# Side-chain replacements in a minibinder against septicolysin

Target, bacterial septicolysin: MKLAELLNERKNVKEEIKKVKERLYLSAKMQEGDTVPVEPPEDLKNELIRLYERLNELIILINKTNMTTMESGKSLMELIAERDKNTGIAEILHRLADSATPKSERFSRNEIRFIPAVDVKAIRKEADSYARIAREIDNQIQAANWNIEI

Starting binder, 89 residues: SMSKEEKLQKVARLLRKLVEASGGDPEVVKHKDALEKAIAEGASEAEIRKVLYKIFFYANRLAAKLDTSDEAAAVADEAILAINDYLKS

Modelled complex:
Amino acid sequence: MKLAELLNERKNVKEEIKKVKERLYLSAKMQEGDTVPVEPPEDLKNELIRLYERLNELIILINKTNMTTMESGKSLMELIAERDKNTGIAEILHRLADSATPKSERFSRNEIRFIPAVDVKAIRKEADSYARIAREIDNQIQAANWNIEI
Amino acid sequence: SMSKEEKLQKVARLLRKLVEASGGDPEVVKHKDALEKAIAEGASEAEIRKVLYKIFFYANRLAAKLDTSDEAAAVADEAILAINDYLKS
Repeated sequence: MKLAELLNERKNVKEEIKKVKERLYLSAKMQEGDTVPVEPPEDLKNELIRLYERLNELIILINKTNMTTMESGKSLMELIAERDKNTGIAEILHRLADSATPKSERFSRNEIRFIPAVDVKAIRKEADSYARIAREIDNQIQAANWNIEI
Repeated sequence: SMSKEEKLQKVARLLRKLVEASGGDPEVVKHKDALEKAIAEGASEAEIRKVLYKIFFYANRLAAKLDTSDEAAAVADEAILAINDYLKS
């Protein structure tokens, strides 16, 4: 695949991430009494994670277009991309958990009530796991930078 | 049809444009200055290529992070293409 095509595909994946992210956060709650959410947030979450994986793959493929002279820095660039991916996923999952969490403010007794459409505690735990992985990778990047500046 | 030196000067111009489009982002300025310094000092082809690889990687990360409507994302992609053109020549 030519470099220009990879750049265009990366741009398209970025646009799709933006669109799916908006839909995910809007789907974080459902009306009390509904048996299913209007749009399943678990499906949107899985699609968004898949899009982040594709974005990471494209970043790596673009970097590889000139790999013949970058062999010494190859693993460092891949670590940076992996860290950025895990950070991004942690951010979307924290935002999802926040969007699904009921506010402490009381509404009138006659208003429509909303409840989480996801398991908020499980989502926060998953978000924390991605964030921990990102910090562990960042430690590896700092150790590798000792002899190579990025 | 562009000479290798003309291609390198195109990369330098695109980095200056990227500084403007990014509102003077210090990381963009650092990369622009690194290339300009290498050119001004008459650095070897090997040294120029090392600087360009760092810029290529940085521009890819920048364009991947920014909103696609941001002018800086578009200029970063132009820089990626210009660097590739230089490295392949």

The site was a largely helical surface of the target. It offered nonpolar side chains (Leu3, Leu7, Ile59, Ile62, Met77, Ile80), a basic stretch (Arg10, Lys11, Lys14, Lys18) and a loop bearing Asn66, Thr68 and Thr69. The binder met it with helices 3 and 4 and the loop between them.

All structures and binding outcomes here were computed, and none was measured. Each variant was made from the best design so far, the incumbent, and compared with it. Replacements always refer to the binder.

## Helix 3 and the adjoining loop

The first variant was Phe56Leu, in helix 3, where the ring had packed against the target's Leu3 and Ile62. The result was a large predicted loss, with no reliable bound structure. Leucine is also hydrophobic, so the size or flat shape of the ring probably mattered.

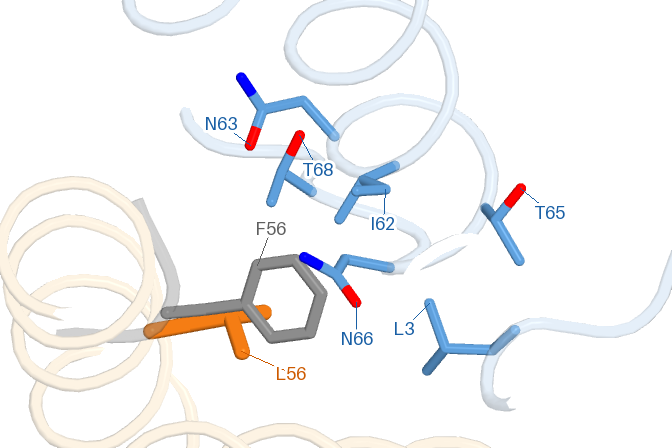
Phe56Leu near the target's Leu3 and Ile62, with the old side chain gray, the new one orange and target residues blue. The close-ups each come from a single predicted structure, whose polar contacts are dashed; the text goes by what most predictions agree on, which may be fewer bonds.

Next came Tyr53Asp in helix 3, with Leu66Phe and Asp67Glu in the loop. On the target, Tyr53 had touched Asn66, Thr69 and Met70 and hydrogen-bonded to Thr69, Leu66 had grazed Lys14, and Asp67 had formed a salt bridge with Lys18. The combination was computed to be favorable and became the incumbent. Asp53 hydrogen-bonded to the target's Asn66 and Thr68, Phe66 lay against its Lys14, Ile17, Lys18, Tyr52 and Leu55, and Glu67 held no steady contact. A short polar side chain may have suited the polar target loop, though the three effects could not be separated.

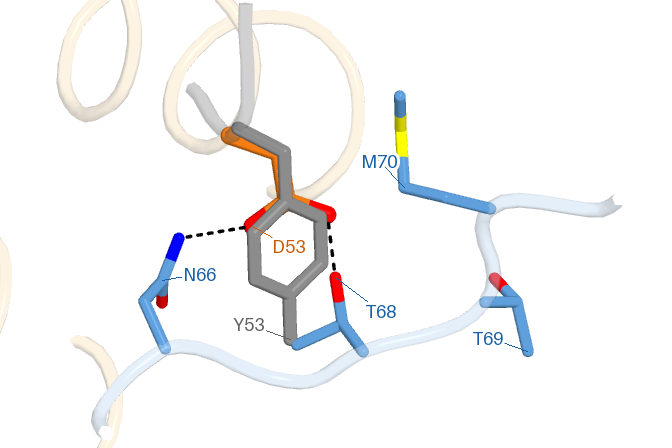
Tyr53Asp beside the target's Asn66, Thr68, Thr69 and Met70.

## The faces of helices 3 and 4

Ala73His lengthened a helix 4 residue that had only brushed the target's Lys14. This was computed to be strongly unfavorable, and the complex could not be modelled with confidence. The ring may have lacked room in this particular design, but no contacts were available to confirm that.

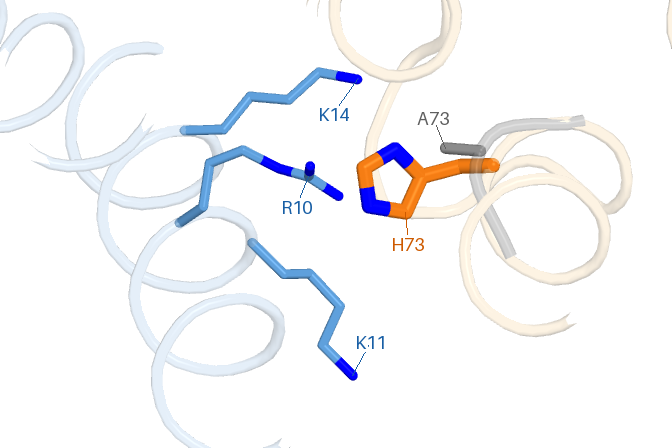
Ala73His, laid onto the earlier pose, near the target's Arg10, Lys11 and Lys14.

Another variant combined Asp53His, Phe56Gln and Leu87Gln. Asp53 had bonded to the target's Asn66 and Thr68, Phe56 had packed on its Leu3, Ile62 and Asn66, and Leu87, in helix 4, had just reached that asparagine. A large predicted loss followed, without a dependable pose. Trading the ring at 56 for a polar amide was a plausible cause, given the result with leucine.

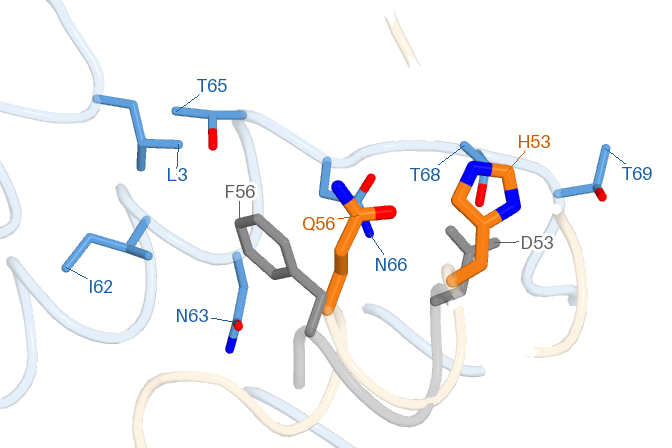
Phe56Gln and Asp53His, laid onto the earlier pose, near the target's Leu3, Ile62, Asn66 and Thr68.

Phe57Tyr added a hydroxyl to a helix 3 ring that rested on the target's Met77, Ile80 and Ile150. That one group brought a large predicted loss and left the binding mode uncertain. Burying a hydroxyl among nonpolar side chains costs its hydrogen bonds to water, which may explain the result.

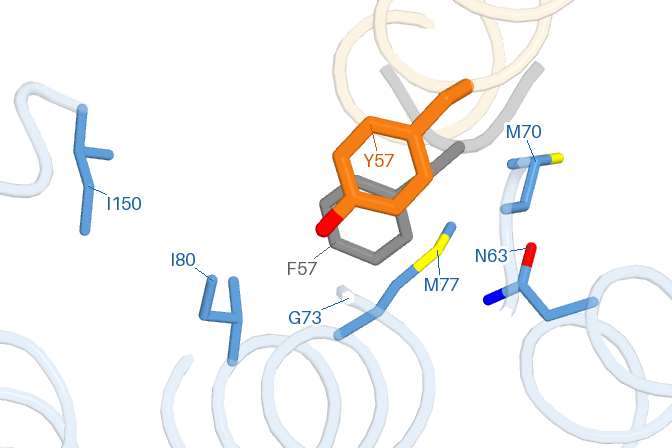
Phe57Tyr among the target's Met77, Ile80 and Ile150.

Lys30Phe, Ala64Lys and Leu81Glu fell in helices 2, 3 and 4, respectively. On the target, Lys30 had paired with Glu149, Ala64 had touched Ile59, and Leu81 had covered Leu3, Ala4 and Leu7. The set was computed to be highly unfavorable, and no convincing complex emerged. It removed a salt bridge and put charges at two nonpolar contacts, any of which could have been responsible.

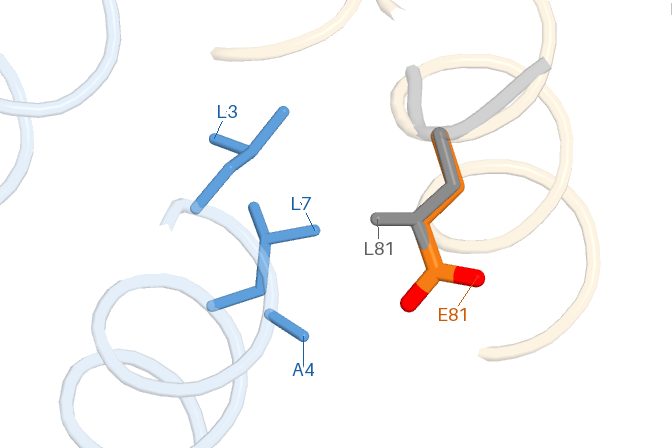
Leu81Glu, laid onto the earlier pose, facing the target's Leu3, Ala4 and Leu7.

## The loop and its flanking helices

Phe66Leu restored the original loop residue in place of a ring that had spanned the target's Lys14, Ile17, Lys18, Tyr52 and Leu55. It gave a predicted gain and became the incumbent. Leucine touched only the target's Ile17 and Lys18, while the binder's Asn60 gained packing on Ile59 and its Thr68 a backbone hydrogen bond to Lys14. The smaller residue may have let the loop settle better. This also suggested that the earlier gain had come from Asp53, Glu67 or both.

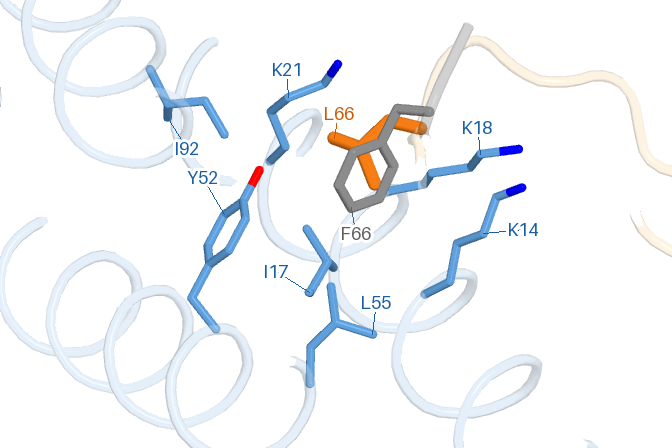
Phe66Leu near the target's Lys14, Ile17, Lys18, Tyr52 and Leu55.

Ser1Gly, Asp53Tyr and Phe56Gln were then made together. Ser1 had no steady partner, Asp53 had bonded to the target's Asn66 and touched Thr69, and Phe56 still packed on Leu3, Ile62 and Asn66. The predicted loss was large. Tyr53 lay along the target's Asn66, Met67 and Thr68, bonding to the threonine. Gln56 bonded to Asn66 but no longer reached Leu3 or Ile62, so the new polar contacts seemed a poor substitute for nonpolar packing.

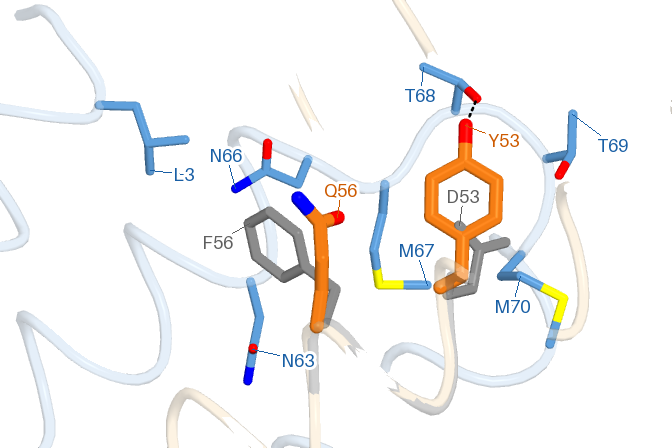
Asp53Tyr and Phe56Gln near the target's Leu3, Asn66, Met67 and Thr68.

The next variant carried Phe56Thr, Asn60Leu, Arg61Lys and Leu66Asp. Beside the Phe56 patch, Asn60 had hydrogen-bonded to the target's Arg10, Asn63 and Ile59 backbone. Arg61 had packed on the target's Ile80 and paired with Asp84, and Leu66 had touched Ile17 and Lys18. Together they were computed to be unfavorable. Thr56 touched only the target's Thr68, Leu60 its Ile62 and Met77, and Lys61 its Met77 and Ile80, while Asp66 formed a salt bridge with Lys21. That new ion pair apparently could not offset the disrupted contacts along helix 3.

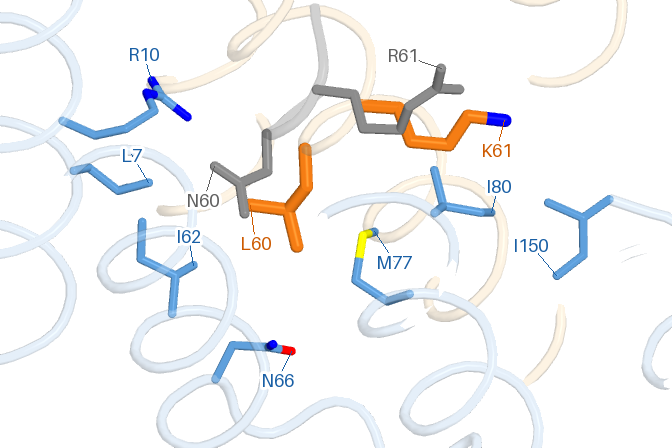
Asn60Leu and Arg61Lys near the target's Arg10, Ile62, Met77 and Ile80.

Asp53Ser, Thr68Asn and Leu81Asn replaced, in order, a hydrogen-bond partner of the target's Asn66, a loop residue with a backbone bond to Lys14, and the leucine over Leu3, Ala4 and Leu7. The outcome was a large predicted loss with no trustworthy pose. A polar residue on the nonpolar patch facing position 81 was again a suspect, though it was not tested alone.

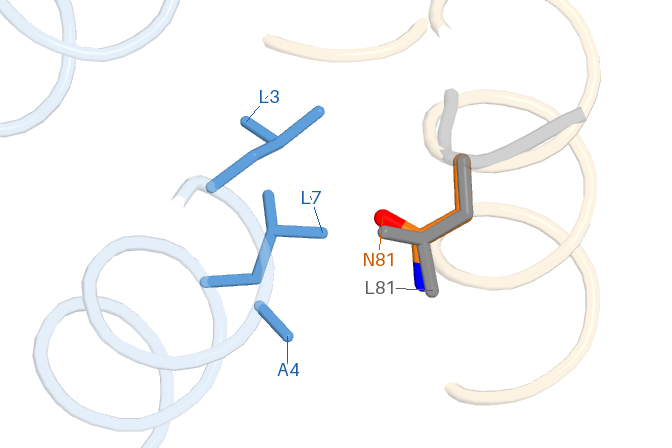
Leu81Asn, laid onto the earlier pose, beside the target's Leu3, Ala4 and Leu7.

## Helix 3 near the target's Lys14

Phe56Met, Arg61Lys and Ala63Leu all lay in helix 3. Phe56 had covered the target's Leu3 and Ile62, Arg61 had paired with Asp84, and Ala63 had made a backbone hydrogen bond to Lys14. This variant was computed to be strongly unfavorable, and its placement was unresolved. Flexible methionine may have been a poor stand-in for the ring, or leucine too bulky at 63.

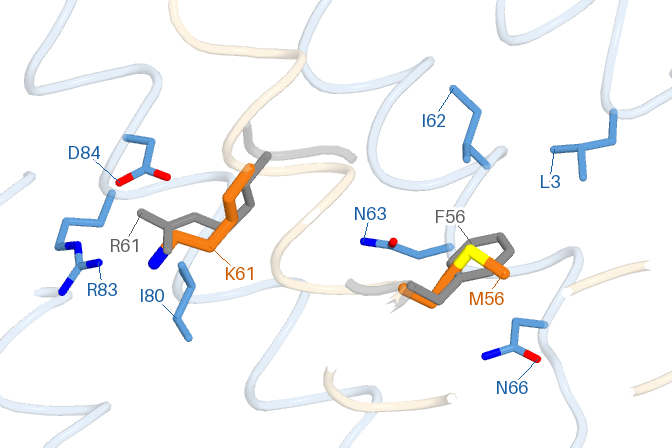
Phe56Met and Arg61Lys, laid onto the earlier pose, near the target's Leu3, Ile62, Ile80 and Asp84.

Ala63Glu changed only that alanine with its backbone bond to the target's Lys14. A large predicted loss resulted, again without a reliable complex. An acid might seem suited to the target's nearby Arg10 and Lys14, but the backbone's close approach probably left little room for a longer side chain.

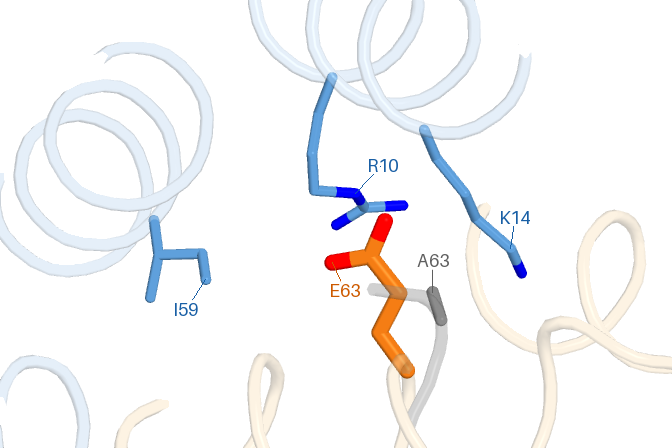
Ala63Glu, laid onto the earlier pose, near the target's Arg10, Lys14 and Ile59.

Ala63Ile was combined with Leu66Ile and Asp77Glu. Leu66 had rested on the target's Ile17 and Lys18, and Asp77, in helix 4, had touched Leu7 and paired with Arg10. The three produced a large predicted loss and no credible pose. Crowding at 63 would fit all three larger residues tried there, although branching at 66 or the longer acid could also have contributed.

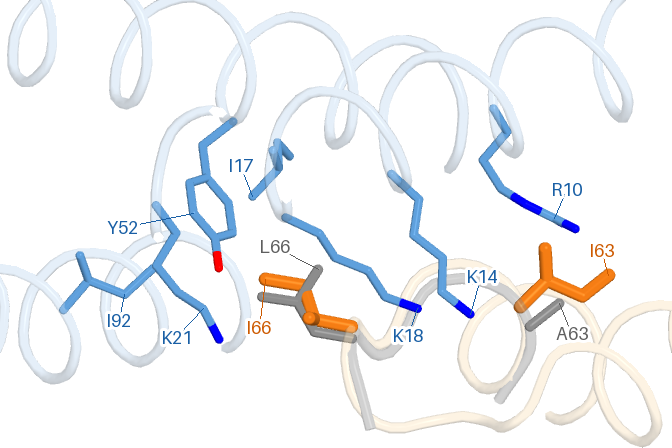
Leu66Ile and Ala63Ile, laid onto the earlier pose, near the target's Arg10, Lys14, Ile17 and Lys18.

## Helix 4 and the margins of the interface

Lys54Glu and Leu62Phe in helix 3 were made with Ala73His and Val75Thr in helix 4. Only Ala73 had touched the target, lightly, at Lys14. The variant was computed to be favorable and became the incumbent. His73 hydrogen-bonded to the target's Arg10 and Lys14 and packed on Lys11 and Lys14, while the other three new residues made no steady contact. The binder's Ala64 and Leu66 also reached the target's Leu55 and Lys21, respectively, and Asn60 lost its bond to Asn63.

Neutral histidine can accept hydrogen bonds from basic side chains, yet the same replacement alone had been a large predicted loss. Its effect seemed to depend on context, perhaps the accompanying replacements or the return to leucine at 66.

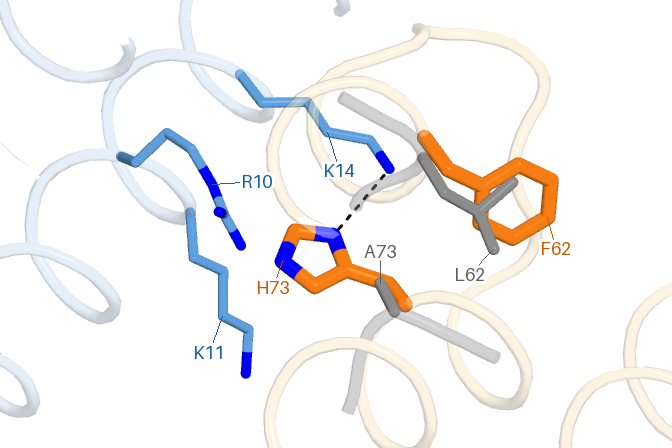
Ala73His and Leu62Phe, with the target's Arg10, Lys11 and Lys14.

Ser1Gly altered the binder's N-terminal residue, which had no steady target contact. It was a predicted loss. Glycine made no contact either, and the small shifts elsewhere, including Ala64 leaving the target's Leu55, did not clearly explain the result.

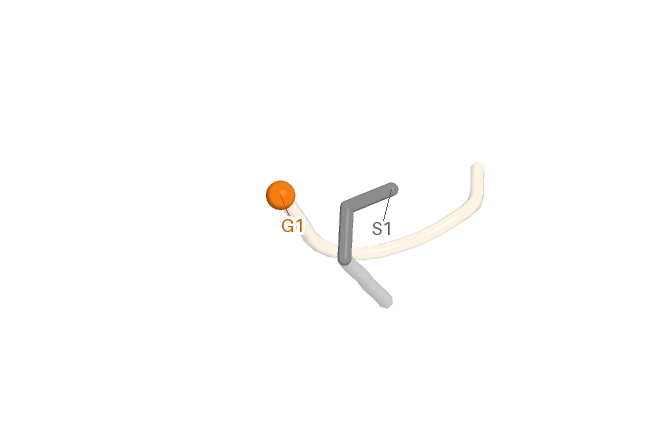
Ser1Gly, with no target residue close enough to be drawn.

A further variant combined Glu54Ala, Thr68Ser, Leu81Phe and Leu87Val. Glu54 had no steady partner, the binder's Thr68 had made a backbone bond to Lys14, Leu81 had packed on Leu3 and Leu7, and Leu87 had touched the target's Thr68. This was computed to be unfavorable. On the target, Ala54 grazed Ile148 through Ile150, Ser68 bonded to Lys14, Phe81 covered Leu3, Ala4 and Leu7, and Val87 only skimmed Asn66. Phe56 lost contact with Leu3, so the bulkier residue at 81 may have disturbed their shared patch.

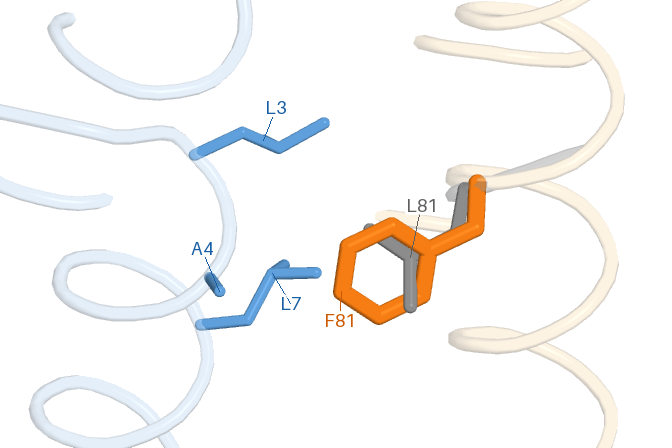
Leu81Phe against the target's Leu3, Ala4 and Leu7.

## What the predictions favored

The best design overall carried Tyr53Asp, Lys54Glu, Leu62Phe, Asp67Glu, Ala73His and Val75Thr. It was a large predicted gain over the start, with a confidently modelled interface.

Final binder: SMSKEEKLQKVARLLRKLVEASGGDPEVVKHKDALEKAIAEGASEAEIRKVLDEIFFYANRFAAKLETSDEAHATADEAILAINDYLKS

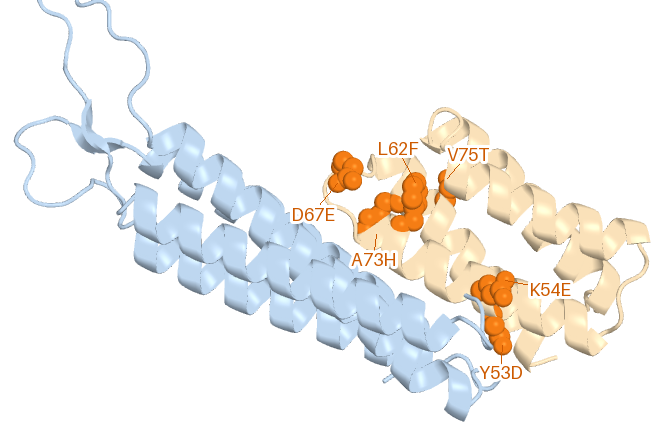
The final complex, with the target pale blue, the binder pale orange and side chains that differ from the start as orange spheres.

The predictions favored phenylalanine at binder position 56, against the target's Leu3 and Ile62, and at 57, against its Met77 and Ile80. Near the target's Lys14 they favored small Ala63, and leucine over phenylalanine at 66.

Other preferences rested on combined replacements. These were leucine at 81 over the target's Leu3 and Leu7, alanine at 64 against Ile59, and aspartate at 53 beside the polar loop. The binder's Asn60 and Asp77 engaged the target's Arg10, and its Arg61 paired with Asp84. His73 suited the basic stretch only in the company of other changes.

The changes to avoid, by these predictions, were giving up the ring at 56, adding a hydroxyl at 57, enlarging 63, and placing polar or charged side chains on the target's nonpolar patches.